# Mutating a minibinder against the relaxasome subunit MobC

The target was the bacterial relaxasome subunit MobC: MADKRMMTPKEKALLQAKHRQKEAEARNRKKERDARTHRLVQEGAILESIVPHIKEMDLDSLKRELMIRLRGM

The starting minibinder was: MSALERSAEKVEELREIFESGGSAEEQLETFHQMTQVLQRFAEEIKEAEENGEDDEELDKTLDQFQENFTKGLVLALEVIEKEEEKRRRAQ

This is the structural model for those sequences.
């Protein structure tokens, strides 16, 4: 915006605040992607860990174990 | 097409294969392949971030991947429940 004049201190402060907000938003998006992928990996690993034991577990125990592991993530 | 986009398409193809049916063993093998794709996808996201790829595109591709993988999780749980029911009936 400041095409041909010097910015006022208030205009500089607003621009700096906007940049900080944009940087914080970018960090949050990366953090959220990390959390989302990590959760998917954990969910897959939990489910695969019980596949060898399917024949050993009753259905109610299986459902409880999966719910506990997925919820605790 | 990027490696990230190829992985997102691969998990979608696997989810469609899972939905088409088959034996429990085949379906759980398909899910195992989906988890292998997920491992690669997680690495590819990190690489894309390091390469400065657009956050909007990364989030969109992750949304697509997550949708298909989550459907696979639900399907795998259904297969597991059916296998346990068969065991219970044989008792």
């Amino acid at each position: 915006m400041a095409d041909k004049r010097m910015m006022t201190p208030k205009e500089k402060a607003l621009l700096q605040a906007k940049h900080r907000q944009k940087e914080a938003e970018a960090r949050n998006r990366k953090k959220e992607r990390d959390a989302r992928t990590h959760r998917l990996v954990q969910e897959g690993a939990i489910l695969e860990s019980i596949v060898p034991h399917i024949k050993e577990m009753d259905l109610d125990s299986l459902k409880r174990e999966l719910m506990i592991r997925l919820r605790g993530m | 097409m990027s490696a990230l986009e190829r992985s997102a398409e691969k998990v979608e193809e696997l989810r469609e294969i899972f939905e088409s049916g088959g034996s429990a063993e085949e379906q759980l093998e398909t899910f195992h392949q989906m988890t292998q794709v997920l491992q690669r996808f997680a690495e590819e996201i990190k690489e894309a971030e390091e390469n400065g790829e657009d956050d909007e595109e990364l989030d969109k591709t992750l949304d697509q991947f997550q949708e298909n993988f989550t459907k696979g999780l639900v399907l795998a749980l259904e297969v597991i429940e059916k296998e346990e029911e068969k065991r219970r009936r044989a008792q």

All structures and binding outcomes here came from computed predictions of the interface, and none was checked by experiment.

Trial 1. The binder mutations F69→G/E84→Y were predicted to impair binding severely. Both sites lay on the binder's third helix. F69 had rested against the target's L40 and G44, while E84 had touched target residues D58 and L59 and hydrogen-bonded to the L59 backbone. The variant could not be placed reliably on the target, so its new contacts were unknown. Glycine removes the whole aromatic ring and tends to destabilize helices, which made it a plausible cause, but the tyrosine could also have contributed. The starting design remained the parent sequence, the best design so far and the base for the next trial.

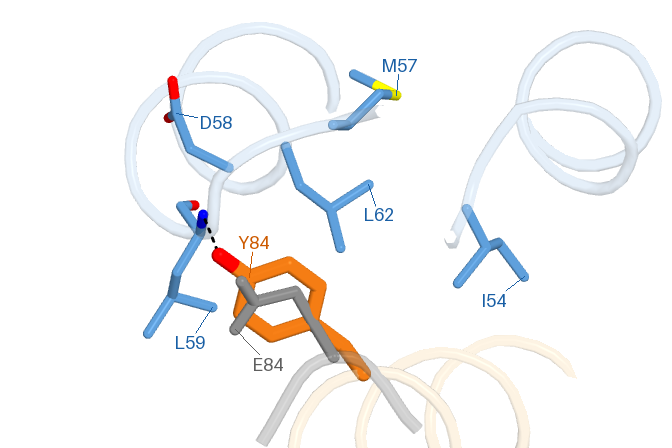
E84→Y near target residues I54, M57, D58, L59 and L62, with the old side chain in gray, the new one in orange and the target's residues in blue. Only one of the repeated predictions is pictured each time, with dashes for its possible hydrogen bonds; only those that persist from model to model count as bonds in the text.

Trial 2. E84→I came out ahead in the prediction. Isoleucine gave up the hydrogen bond to the target's L59 backbone, but it stayed against D58 and L59 and also reached the target's M57 and L62. Nearby, binder E85 gained contact with target L59, while binder A76 and I80 lost their packing with target L47. The surface around position 84 was largely hydrophobic, so a branched nonpolar side chain probably suited it better than a carboxylate, which is costly to remove from water. E84→I became part of the parent sequence.

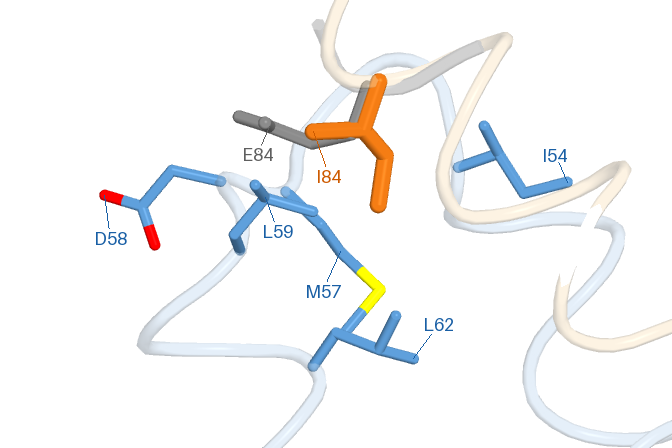
E84→I with target residues I54, M57, D58, L59 and L62.

Trial 3. With T70→S, predicted binding was essentially unchanged. This third-helix threonine had only grazed the target's L40, and serine did the same. Binder L73 regained contact with target L47, without evident benefit. The methyl group that distinguishes threonine from serine apparently did little here, and the mutation was not kept.

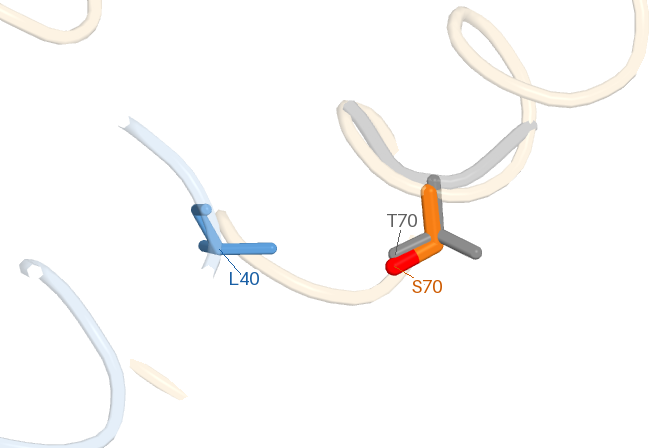
T70→S beside the target's L40.

Trial 4. E49→R/L73→W was expected to be a much weaker binder. E49, on the binder's second helix, had lain against the target's K30 and R33 and formed a salt bridge with R33, although it was also near the like-charged D34. L73, on the third helix, had touched the target's E43. No dependable complex emerged for the variant. Arginine would have put positive charge beside a target lysine and arginine, and tryptophan might have been too bulky, but the two effects could not be separated. Both mutations were dropped.

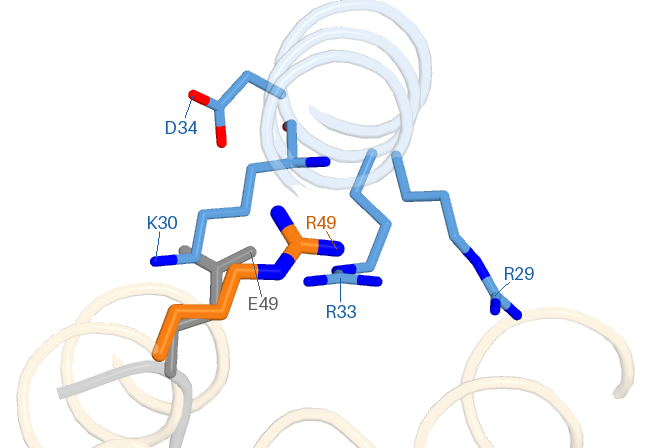
E49→R laid onto the earlier design's pose, with target residues R29, K30, R33 and D34.

Trial 5. For F31→L/E49→Y, the predicted effect was strongly negative. The binder's F31, also on the second helix, had covered the target's G44 and L47. Because glycine has no side chain, it leaves a flat opening on a helix that a ring may fill better than leucine. Tyrosine at 49, meanwhile, could not preserve the salt bridge to target R33. The variant had no trustworthy binding geometry, and either loss might explain that. The parent sequence stood.

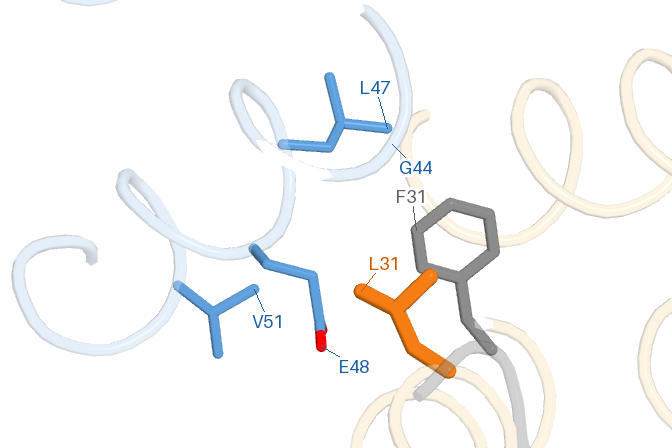
F31→L superimposed on the earlier design's pose, with the target's G44, L47, E48 and V51.

Trial 6. D63→I/I80→T was predicted to bind far worse. These third-helix residues had done different jobs: D63 had formed a salt bridge with the target's R36, and I80 had nestled against the target's I54 and L62. The mutations put a nonpolar side chain where a charge had been paired, and a smaller, polar one against hydrophobic neighbors. Either mismatch could account for the lack of a credible complex, and neither mutation was retained.

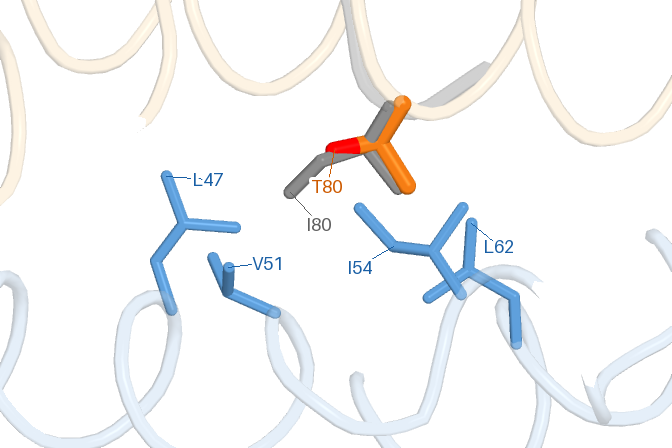
I80→T among target residues L47, V51, I54 and L62.

Trial 7. The pair L58→A/E85→R came out far behind in the prediction. Near the beginning of the third helix, binder L58 had leaned on the target's R33, and near its end, binder E85 had touched the target's L59. Arginine has a hydrocarbon stem that a leucine can shield, and alanine would cover much less of it. The variant's placement was too uncertain to show new contacts, and this trial alone could not assign the loss to either site. The pair was discarded.

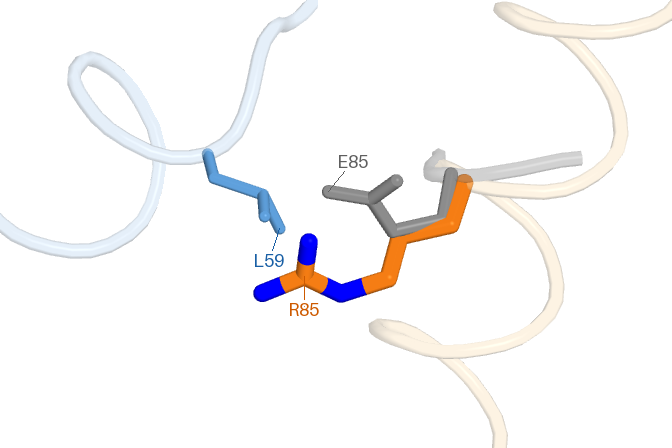
E85→R overlaid on the earlier design's pose, next to the target's L59.

Trial 8. E67→S made no appreciable difference to predicted binding. Neither glutamate nor serine at this third-helix position kept up any contact with the target, which probably explained the tolerance. Farther along, the contact between binder E85 and target L59 disappeared without an evident cost. The parent sequence kept E67.

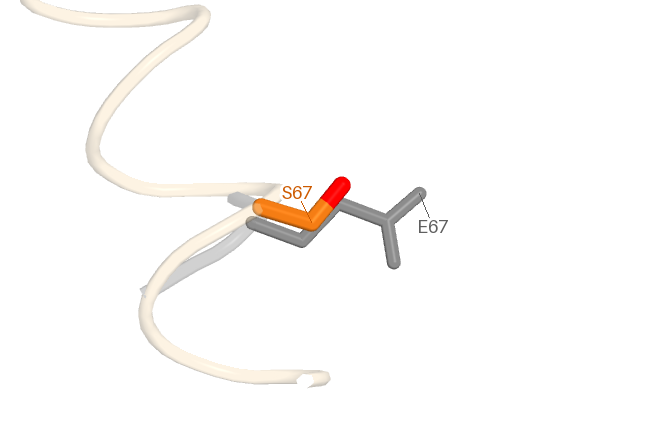
E67→S, with no target residue close enough to be drawn.

Trial 9. Q66→L was predicted to impair binding drastically. In the middle of the third helix, the binder's Q66 had hydrogen-bonded to the target's R36 while lying against L40. Leucine might have suited L40, but it had no polar group to offer R36, and the variant found no convincing position on the target. Since this was a lone mutation, the loss could be traced to position 66, most likely to its missing amide. Glutamine was retained.

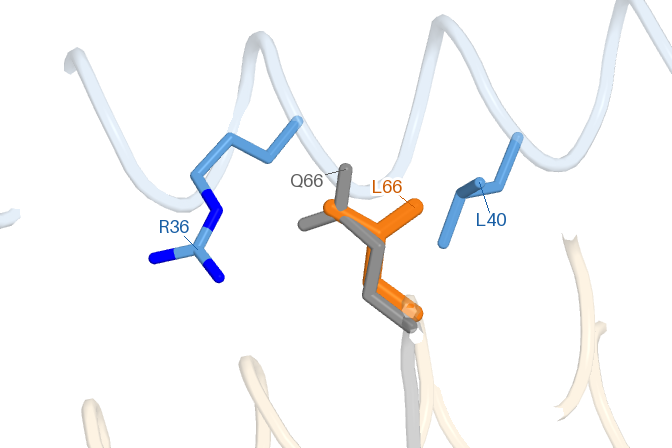
Q66→L laid onto the earlier design's pose, with the target's R36 and L40.

Trial 10. The predicted effect of L38→W/D63→E was heavily negative. L38, on the binder's second helix, had fitted against the target's L40 and V41, where tryptophan may have been too large. Glutamate preserved the charge of D63, but its extra carbon could have upset the geometry of the salt bridge with target R36. Without a reliable model of the complex, neither explanation could be confirmed. The parent sequence was unchanged.

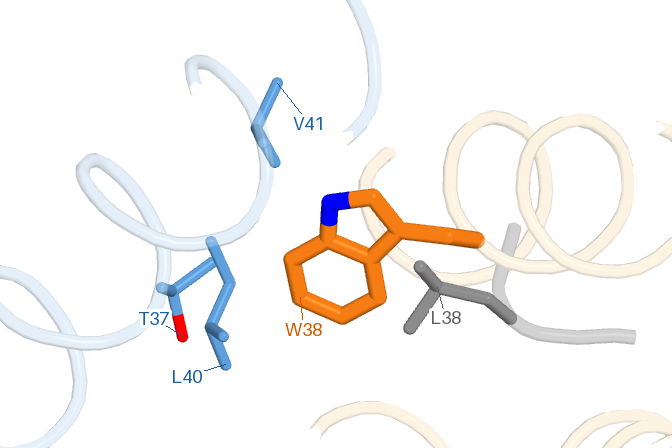
L38→W with target residues T37, L40 and V41.

Trial 11. Q39→S/L58→K was expected to be a far weaker binder. Q39, on the second helix, had only brushed the target's V41, whereas lysine at 58 would have brought a positive charge to the spot where leucine had met the target's R33. That made L58→K the likelier culprit, though it was not tested alone and the variant gave no believable complex. Both mutations were set aside.

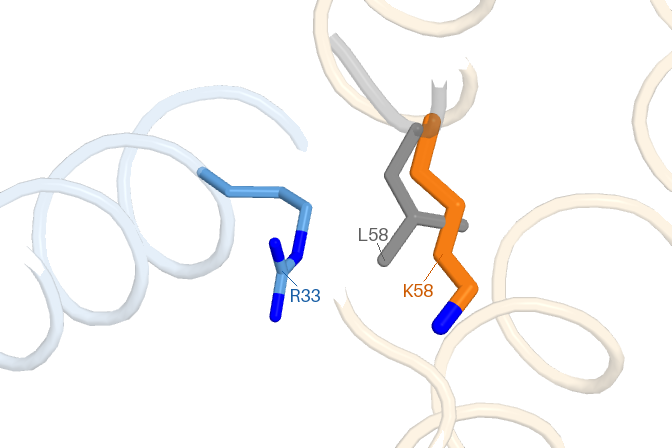
L58→K beside the target's R33.

Trial 12. E85→L came out level with the parent sequence in the prediction. Leucine touched the target's L59, just as glutamate had. In contrast to position 84, a hydrophobic side chain here reached no additional target residues, suggesting that position 85 lay at the rim of the interface. The mutation was not carried forward.

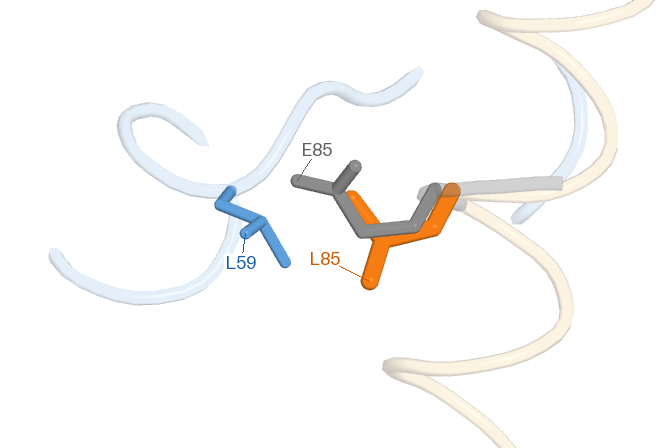
E85→L next to the target's L59.

Trial 13. L38→S/A76→W was predicted to bind worse. Serine lost the contact with target L40 and only skimmed V41. On the third helix, A76 had scarcely reached target L47, but tryptophan lay against both L47 and V51 and hydrogen-bonded to the L47 backbone. Binder T35, F65 and L73 also gained contacts, with target G44, L40 and L47 respectively. Added contacts therefore did not guarantee a better prediction. Losing the leucine may have outweighed them, although the tryptophan could have carried a cost of its own. The pair was not kept.

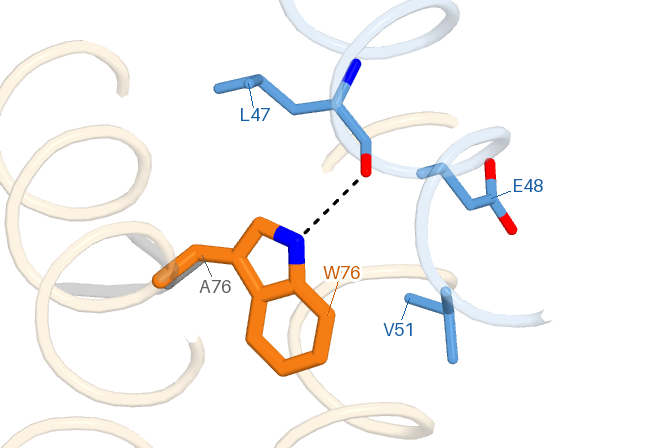
A76→W with target residues L47, E48 and V51.

Trial 14. L73→Y came out behind in the prediction. Tyrosine kept the contact with target E43 and added L47, and binder I84 reached target K63. However, binder L62 parted from target T37, binder I80 from target L62, and binder E81 from target L59. These scattered losses suggested that accommodating tyrosine shifted the helix slightly against the target. Leucine stayed in the parent sequence.

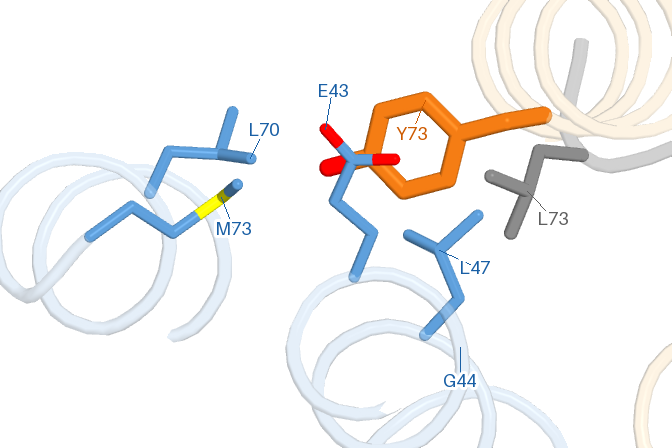
L73→Y with target residues E43, G44, L47, L70 and M73.

Trial 15. The predicted effect of E85→R was neutral. Arginine touched the target's L59, as glutamate and leucine had, so this position tolerated acidic, nonpolar and basic side chains alike. The result also clarified trial 7: since E85→R did no harm alone on the same parent sequence, L58→A was the probable cause of that large predicted loss. E85 was left in place.

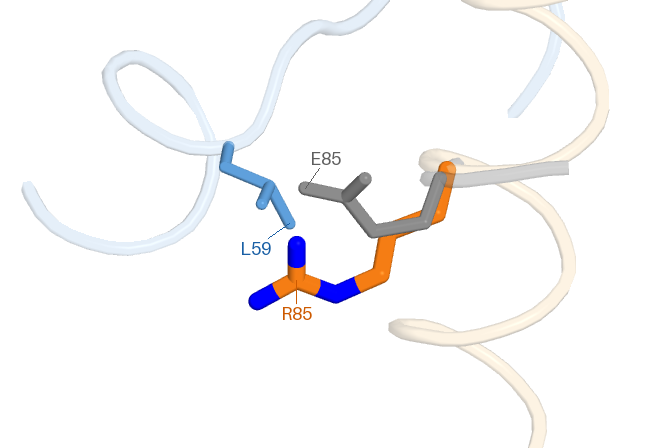
E85→R beside the target's L59.

Trial 16. L73→F/R87→F was predicted to improve binding. F73 lay against the target's E43 and L47. At the end of the third helix, F87 gave up arginine's hydrogen bond to the target's K55 backbone, but stayed against K55 and added I54. Binder T35, I80 and E83 gained contacts with target G44, L47 and I54 respectively. Phenylalanine at 73 reached L47 as tyrosine had, without the accompanying losses, perhaps because it lacked the hydroxyl. Alternatively, F87 may have supplied the whole benefit, as neither mutation was tried alone. Both were carried forward.

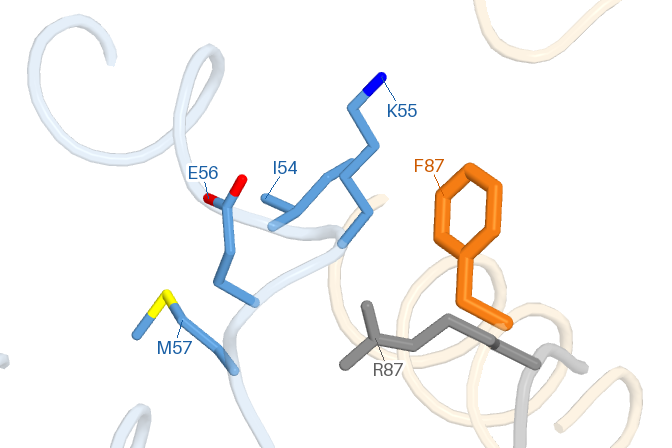
R87→F with target residues I54, K55, E56 and M57.

The best design overall carried L73→F/E84→I/R87→F and was predicted to bind far better than the starting design, with a confidently modelled interface.

Its sequence was: MSALERSAEKVEELREIFESGGSAEEQLETFHQMTQVLQRFAEEIKEAEENGEDDEELDKTLDQFQENFTKGFVLALEVIEKEIEKFRRAQ

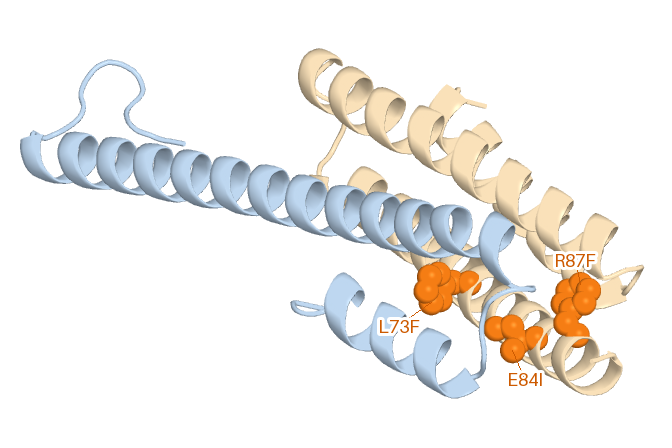
The whole final complex, with the target in pale blue, the binder in pale orange and the side chains that differ from the start as orange spheres.

Taken together, the predictions favored a binder that matched two kinds of surface on MobC. At the charged end, the target's R29, R33 and R36 were met by acidic binder residues at 49, 55, 56, 59 and 63, and target D34 by binder K46. Leucines at binder positions 58 and 62 lay along target R33, and binder Q66 hydrogen-bonded to target R36. The evidence was clearest for keeping Q66 and next clearest for L58, while E49 and D63 were only changed in pairs.

From the target's L40 onward, the predictions mainly favored hydrophobic side chains. Binder F31, L38, F69 and F73 covered the stretch from target L40 to L47, and binder I80, I84 and F87 gathered around target I54, with I84 extending to M57, L59 and L62. Isoleucine at 84 was the only improvement isolated to a single mutation. Binder positions 67, 70 and 85 were indifferent to the substitutions tried.

The predictions argued against leucine at binder position 66, tyrosine at 73 and, by inference, alanine at 58. With the caution due to paired mutations, they also disfavored positive charge facing target R33, removing the acids at 49 or 63, shrinking the hydrophobic residues at 31, 38, 69 or 80, and putting tryptophan at 38 or 73.